Designing a minibinder against the flagellar export chaperone FliS

The site on FliS, a flagellar export chaperone from a Gemmatimonadaceae bacterium, mixes greasy helical surfaces with charged side chains and exposed backbone. A binder must cover the former without leaving the latter short of polar partners. The structures and binding effects described here all come from prediction rather than measurement.

The target sequence is MTYPSRVSQYREIQVMSASPARLTVLLFEHLEVVMRRAQTAMRSEQVELRVENMGKARAIVSELLTTLDIDNGGAIAIDLSMLYGFLLAEMVDVGIRRDVKRLSRLIGIVNTLSTAFADAAKQVDDVASVPLAATA

The 63-residue starting binder is MELSAEEAELLASGASGDDEEYRRRLLREFLRKNGKENPNEVVLALAQNREKALGPFDEAREQ

A model of the two together, with the target as the first chain:
Amino acid sequence: MTYPSRVSQYREIQVMSASPARLTVLLFEHLEVVMRRAQTAMRSEQVELRVENMGKARAIVSELLTTLDIDNGGAIAIDLSMLYGFLLAEMVDVGIRRDVKRLSRLIGIVNTLSTAFADAAKQVDDVASVPLAATA
Amino acid sequence: MELSAEEAELLASGASGDDEEYRRRLLREFLRKNGKENPNEVVLALAQNREKALGPFDEAREQ
């Protein structure tokens, strides 16, 4: 039986209270974390950690792809589906070959996308809560 | 509830024993709030900066 840690309690509150936009950002942040852990494990030849974290990374990307609304997301949704598919395929091959440099490139792609999502999410959240714009 | 510096660092590193639970909870709430029926404003906002968002991917798949 496991007791929730203080960190786990904080993370749960963050998740339960997060807007849809914020959840997207949190998910990308965690994707980047597990990819970086897998890379560190790859450099240190820690096979179990590498496999575990690569598996976590693929699970996150698979869910992102599964939830993507192709019918209503326009051309950008198609682009994202291709990116997610690319990541899934590359993560398998990178893991098998232990190719640290290719993994770095994948992390860069994720980081750039994550930053763009965070910017977009901030714009959406700022519009939704506009106490200063109300300037009463 | 305020996070200590130590707790914030632990979240960033992902060394917590609750990391698997966090991932499952995050995915569950993501699915619940960002399901297929949502006209995702964030995705549409992302389209305004497609080149910035997807440039590295476009370069990678051309090789």

Each step makes replacements in the binder and is compared with the baseline, the best design up to that point.

1. E7H/A12Y/R23E/L26H alters binder Arg23, which lies against target His30, Lys56 and Ile60, and binder Leu26, against target Val15, Leu26 and Leu27. Binder Glu7 and Ala12 have no steady partners. Does this disrupt the predicted association? Yes, and no reliable pose emerges. A polar histidine may suit the greasy patch poorly, but no replacement is tested alone.

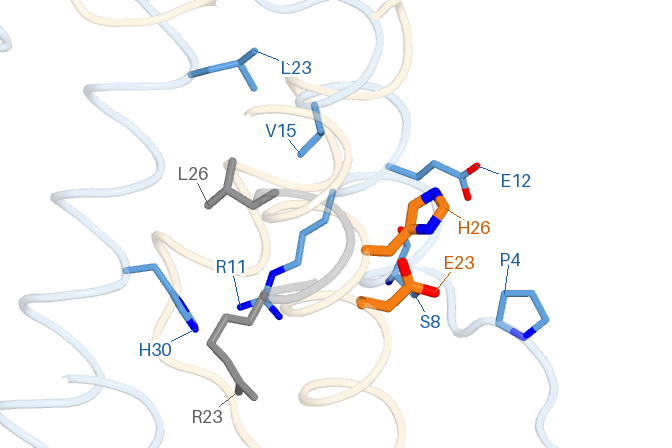
R23E and L26H overlaid on the earlier pose near target Val15 and His30, with old side chains gray, new ones orange and target residues blue. Each close-up shows one of several predicted models, with close polar atoms joined by dashes; the text follows the consensus of the predictions, so the two can differ.

2. D18E lengthens binder Asp18 in helix 2, which hydrogen-bonds to target Ser5 and touches Ser8. Is the variant predicted to be a poorer binder than the baseline? Yes, a poorer one. Its placement is uncertain, so contacts cannot explain the result.

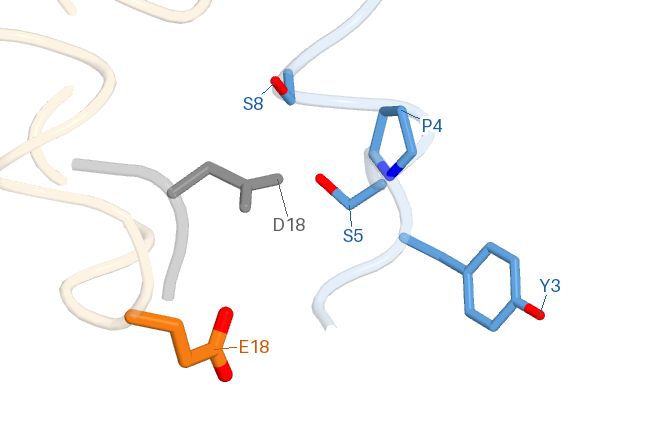
D18E overlaid on the earlier pose beside target Ser5 and Ser8.

3. L31R replaces binder Leu31 in helix 2, which rests on target Glu63 and Thr67. Is modelled binding enhanced? Yes, and this becomes the baseline. Arg31 still lies against Glu63 and adds a salt bridge to it, probably suiting an acidic neighbor better than leucine does.

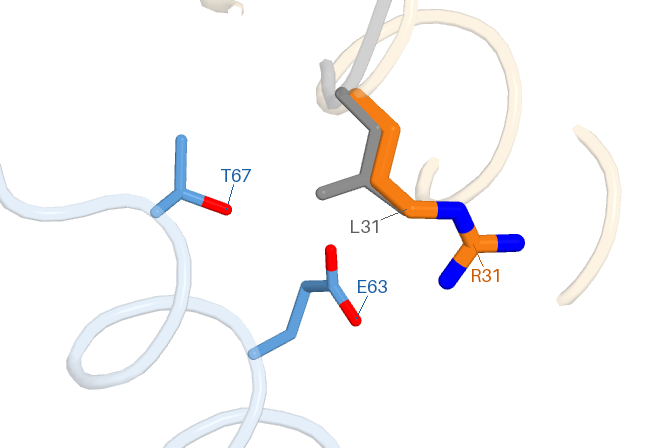
L31R beside target Glu63 and Thr67.

4. R31A/E41L/L44H/A53T changes the binder's bridge to target Glu63, along with binder Glu41 on target Val124, Leu44 on target Gly73 and Ala53 near target Ala116. Is the predicted association disrupted? Yes. Leu41 keeps its contact and Thr53 meets Ala116, but His44 has no steady partner and Ala31 hardly reaches the target. The missing salt bridge is a plausible contributor.

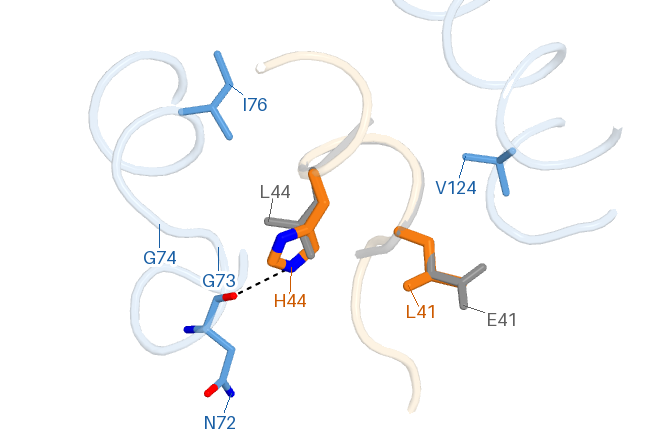
L44H and E41L near target Gly73 and Val124.

5. D18E returns, now in a baseline where binder Asp18 has no steady target contact. Is the variant expected to bind more poorly? No, it is a better binder and is carried forward. Glu18 hydrogen-bonds to target Ser5 and touches Ser8, while the binder's N-terminal region gains contacts with target Thr40, Arg43 and Ser44. Extra reach may help here, but step 2 shows that the result depends on context.

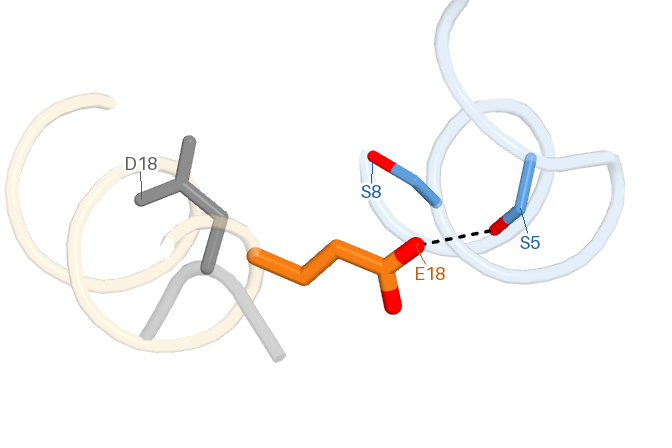
D18E with target Ser5 and Ser8.

6. D19N removes the charge from binder Asp19 in helix 2, which forms a salt bridge with target Arg37. Is computed binding enhanced? No, it is diminished. Asn19 hydrogen-bonds to target Arg11 instead, and binder Glu7 loses its bridge to target Arg43. A neutral amide seems a weak substitute for an acid among these arginines.

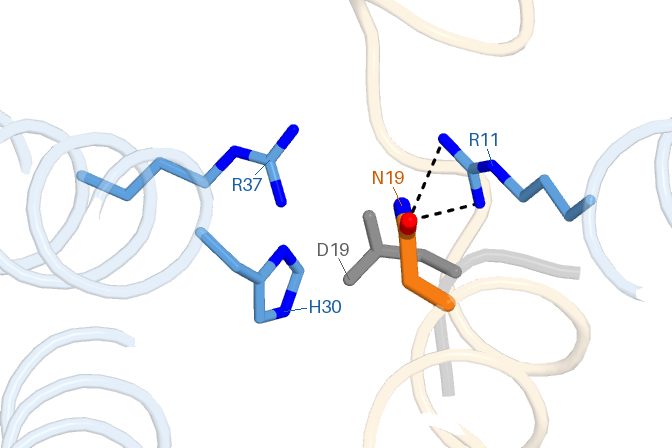
D19N near target Arg11, His30 and Arg37.

7. L11F/R50M/A53S/F57Y changes binder Leu11, set against target Arg37, Thr40, Ala41 and Leu49. In helix 4, binder Arg50 bridges to target Asp79, Ala53 skims target Ala116, and Phe57 covers target Met82, Leu83 and Phe86. Does this disrupt the modelled association? Yes, severely, leaving no dependable pose. Crowding, lost charge pairing or a buried hydroxyl could each contribute.

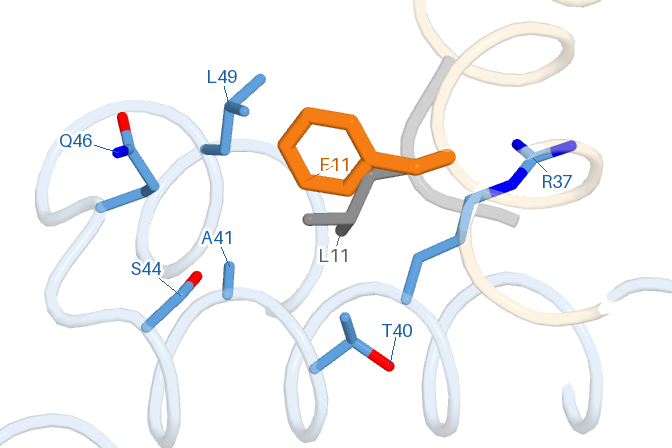
L11F among target Arg37, Thr40, Ala41 and Leu49.

8. R25M replaces binder Arg25 in helix 2, which touches target Val15. Is the variant a poorer predicted binder? No, it is about equivalent, and the baseline stays. Met25 touches target Glu12 and Val15, suggesting that this position can do without a positive charge.

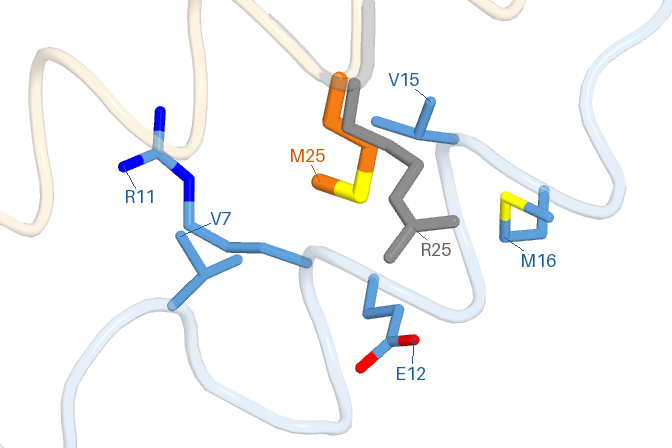
R25M near target Glu12 and Val15.

9. M1S/Y22F/F30I/A45L alters binder Met1 on target Arg43, Tyr22 on target Arg11, Val15 and His30, and Ala45 on target Ala120. Binder Phe30 spans target Leu23, Thr24, Leu27, Glu63, Leu64 and Thr67. Is predicted binding enhanced? No, it is diminished. Phe22 and Leu45 keep the same partners, but Ser1 loses contact and Ile30 reaches only Leu23 and Leu27. The missing ring is a likely, though unproven, cause.

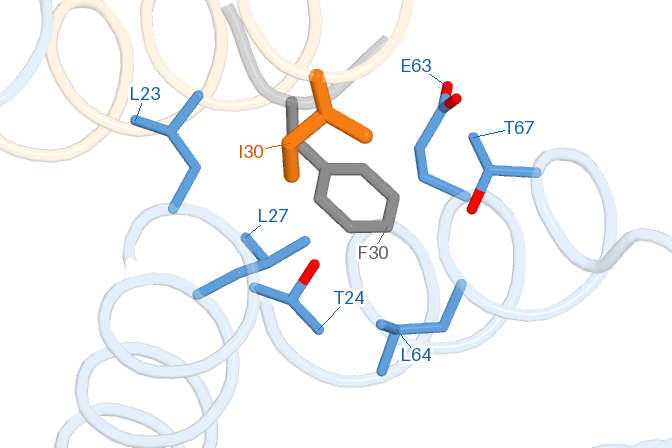
F30I among target Leu23, Leu27, Leu64 and Thr67.

10. R23Y/R25M/N38R/P39F changes binder Arg23, on target His30 and Lys56, and Arg25, on target Val15. Binder Asn38 and Pro39 in helix 3 have no steady partners. Is the computed association disrupted? No, it is promoted, and all four replacements are kept. Tyr23 adds target Ile60, Met25 adds Glu12, Arg38 meets Pro20, and Phe39 settles against Thr24, Leu64, Thr67 and Leu68. Broader nonpolar coverage and less positive charge beside Lys56 may both help. R25M alone made little difference, and the others cannot be separated.

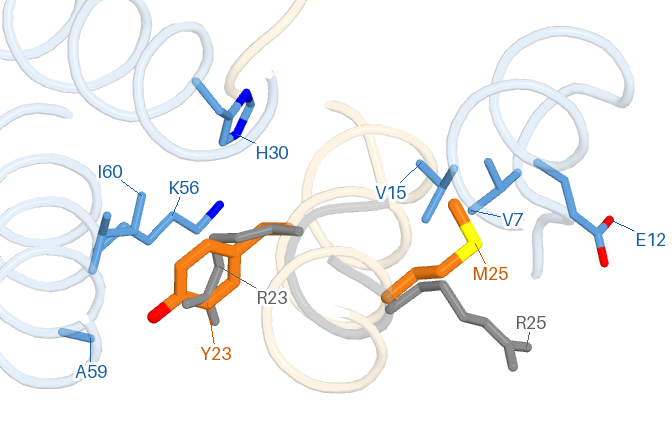
R23Y and R25M near target Val15, His30, Lys56 and Ile60.

11. N34L replaces binder Asn34, a loop residue that touches target Pro20 and hydrogen-bonds to its backbone. Is the variant predicted to be a poorer binder? Yes, much poorer. Leu34 touches target Pro20, Leu23 and Thr67, but its side chain cannot make the hydrogen bond, and binder Lys36 loses its bond to the target Leu68 backbone. These polar links probably position the loop in a way extra packing cannot.

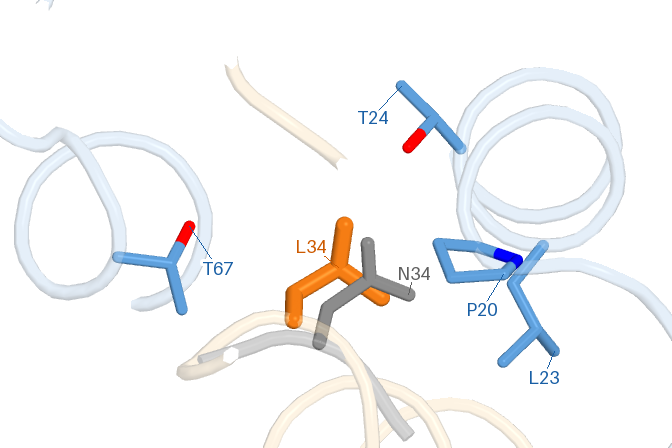
N34L near target Pro20, Leu23 and Thr67.

12. L46T/K52E/A53S changes binder Leu46 in helix 3, nestled among target Ile76, Leu80, Ala116 and Phe117. Binder Lys52 and Ala53 only graze the surface around target Thr112. Is modelled binding enhanced? No, it is greatly diminished. Thr46 retains only Ala116, Glu52 has no steady contact and Ser53 remains marginal. A short, polar residue probably underfills the pocket, although the other replacements may share the cost.

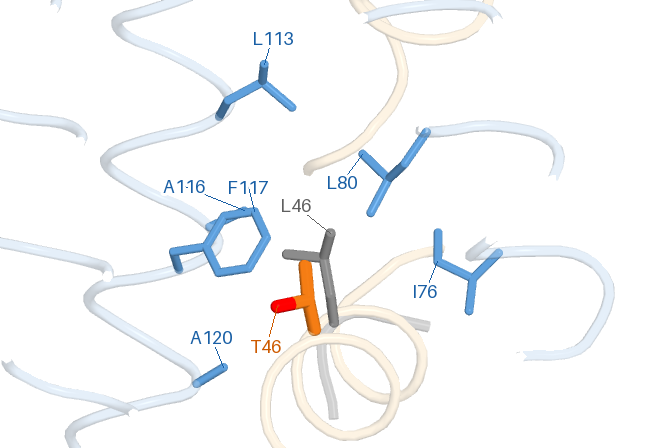
L46T among target Ile76, Leu80, Ala116 and Phe117.

13. V43A trims binder Val43 in helix 3, which contacts target Leu68, Ile76, Ala77, Leu80 and Phe117. Does this disrupt the predicted association? Yes. Ala43 only brushes target Gly73 and Ile76, so valine's branches appear necessary to fill this hydrophobic hollow.

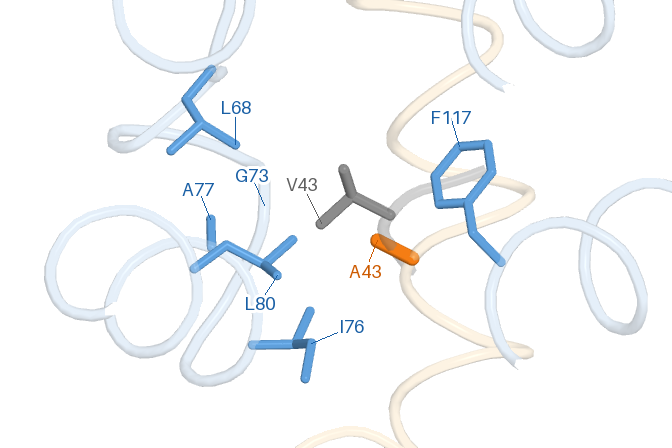
V43A among target Leu68, Ile76, Leu80 and Phe117.

14. A45M extends binder Ala45 in helix 3, which rests on target Ala120. Is the variant expected to be a poorer binder? No, it is roughly equivalent and is not retained. Met45 also reaches target Gln123 and Val124, contacts that may be too peripheral to matter.

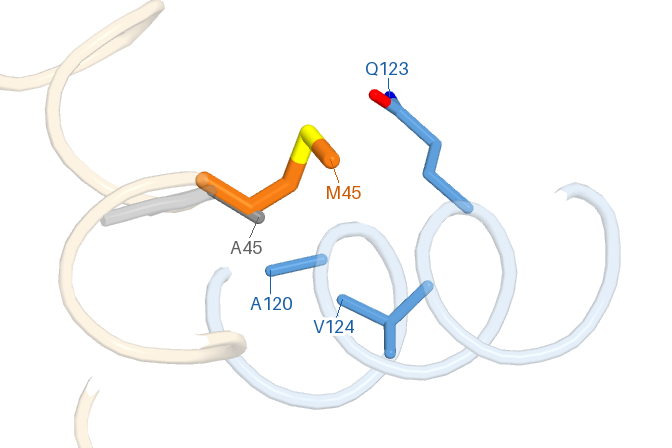
A45M beside target Ala120, Gln123 and Val124.

15. F57M replaces the ring of binder Phe57, which lies on target Met82, Leu83 and Phe86. Is computed binding enhanced? No, it is diminished. Met57 holds only Leu83. A flexible chain, although hydrophobic, apparently covers this patch less well than a broad ring.

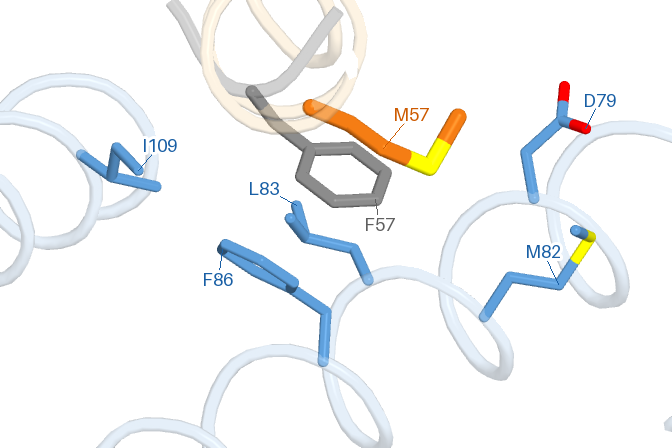
F57M near target Met82, Leu83 and Phe86.

16. G14K/E20I/F30I alters binder Gly14, close to target Arg37 and Leu49, Glu20, bridged to target Lys56, and Phe30, in the groove around target Leu27 and Leu64. Is the modelled association disrupted? Yes, severely, and no trustworthy pose remains. Lysine might crowd or repel Arg37, and F30I has appeared in a weaker variant before, but the cause is unresolved.

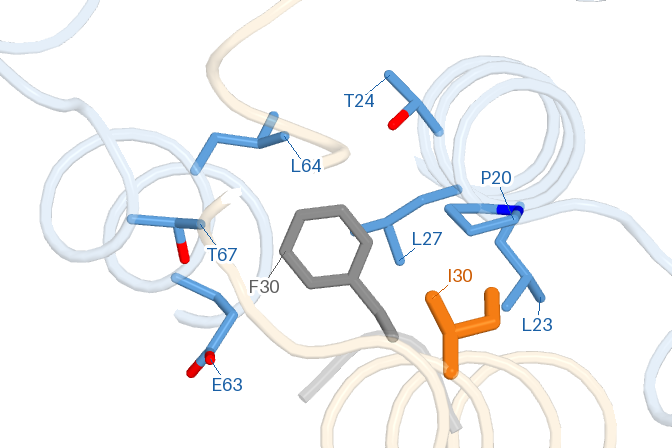
F30I overlaid on the earlier pose near target Leu27, Leu64 and Thr67.

17. E20L replaces binder Glu20 in helix 2, the acid paired with target Lys56. Is the variant a poorer predicted binder? No, it is about equivalent, and the baseline stands. Leu20 scarcely meets Lys56, suggesting that this salt bridge contributes little.

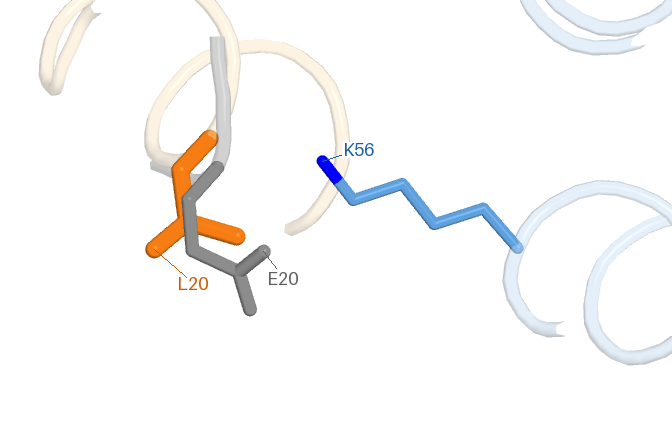
E20L beside target Lys56.

18. E20S/L44Q/R61M changes that same binder Glu20, along with Leu44 on target Gly73 and Arg61, which skims target Met82. Is predicted binding enhanced? Yes, and the variant becomes the baseline. Ser20 hydrogen-bonds to target Glu52 and Lys56, Gln44 bonds to the Gly73 backbone, and Met61 rests on Phe86. Each seems matched to its neighbors, though none can be credited individually.

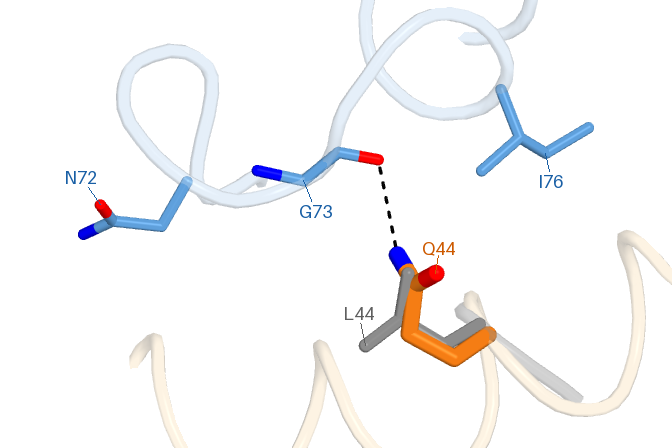
L44Q near target Asn72, Gly73 and Ile76.

19. E7D/Y23Q/Q44A/A60E alters binder Glu7, bridged to target Arg43, Tyr23 on target His30, Lys56 and Ile60, Gln44, bonded to target Gly73, and Ala60, just touching target Phe86 and Ile109. Does this disrupt the computed association? Yes. Gln23 adds hydrogen bonds to His30 and the Lys56 backbone, and Glu60 bridges to target Arg105. However, Asp7 loses Arg43, Ala44 loses its bond, and binder Lys36 lets go of the target backbone at Thr66 and Leu68. These losses may outweigh the gains.

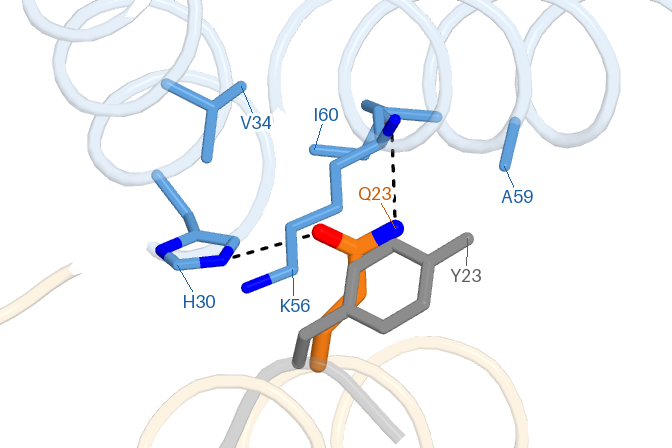
Y23Q near target His30, Lys56 and Ile60.

The best design comes from step 18 and carries D18E/E20S/R23Y/R25M/L31R/N38R/P39F/L44Q/R61M. It has a confidently modelled interface and is predicted to bind far better than the starting binder.

Its sequence is MELSAEEAELLASGASGEDSEYYRMLLREFRRKNGKERFNEVVQALAQNREKALGPFDEAMEQ

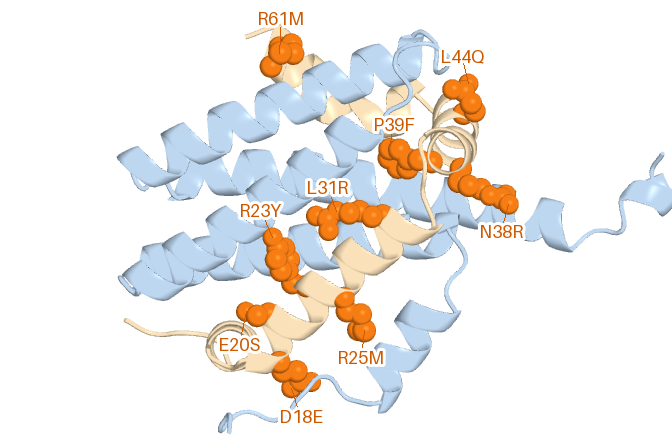
The final complex, with the target pale blue, the binder pale orange and side chains that differ from the start shown as orange spheres.

The predictions favor well-filled hydrophobic patches on this target. Single replacements support valine at binder position 43, against target Leu80 and Phe117, and an aromatic ring at 57, against target Met82, Leu83 and Phe86. Combined replacements suggest, less firmly, keeping binder Leu46 and Phe30 and placing rings at binder positions 23 and 39.

Around that packing, the predictions favor specific polar partners: an acid at binder position 19 for target Arg37, arginine at 31 for target Glu63, and asparagine at 34 for the target Pro20 backbone. Binder Ser20, Gln44 and Met61 are supported only as a group, and the value of Glu18 depends on context. Binder positions 20, 25 and 45 tolerate some change.

The changes to avoid are shrinking the buried side chains, neutralizing binder Asp19 and trading the loop's hydrogen bond for grease. Added contacts alone do not ensure better predicted binding.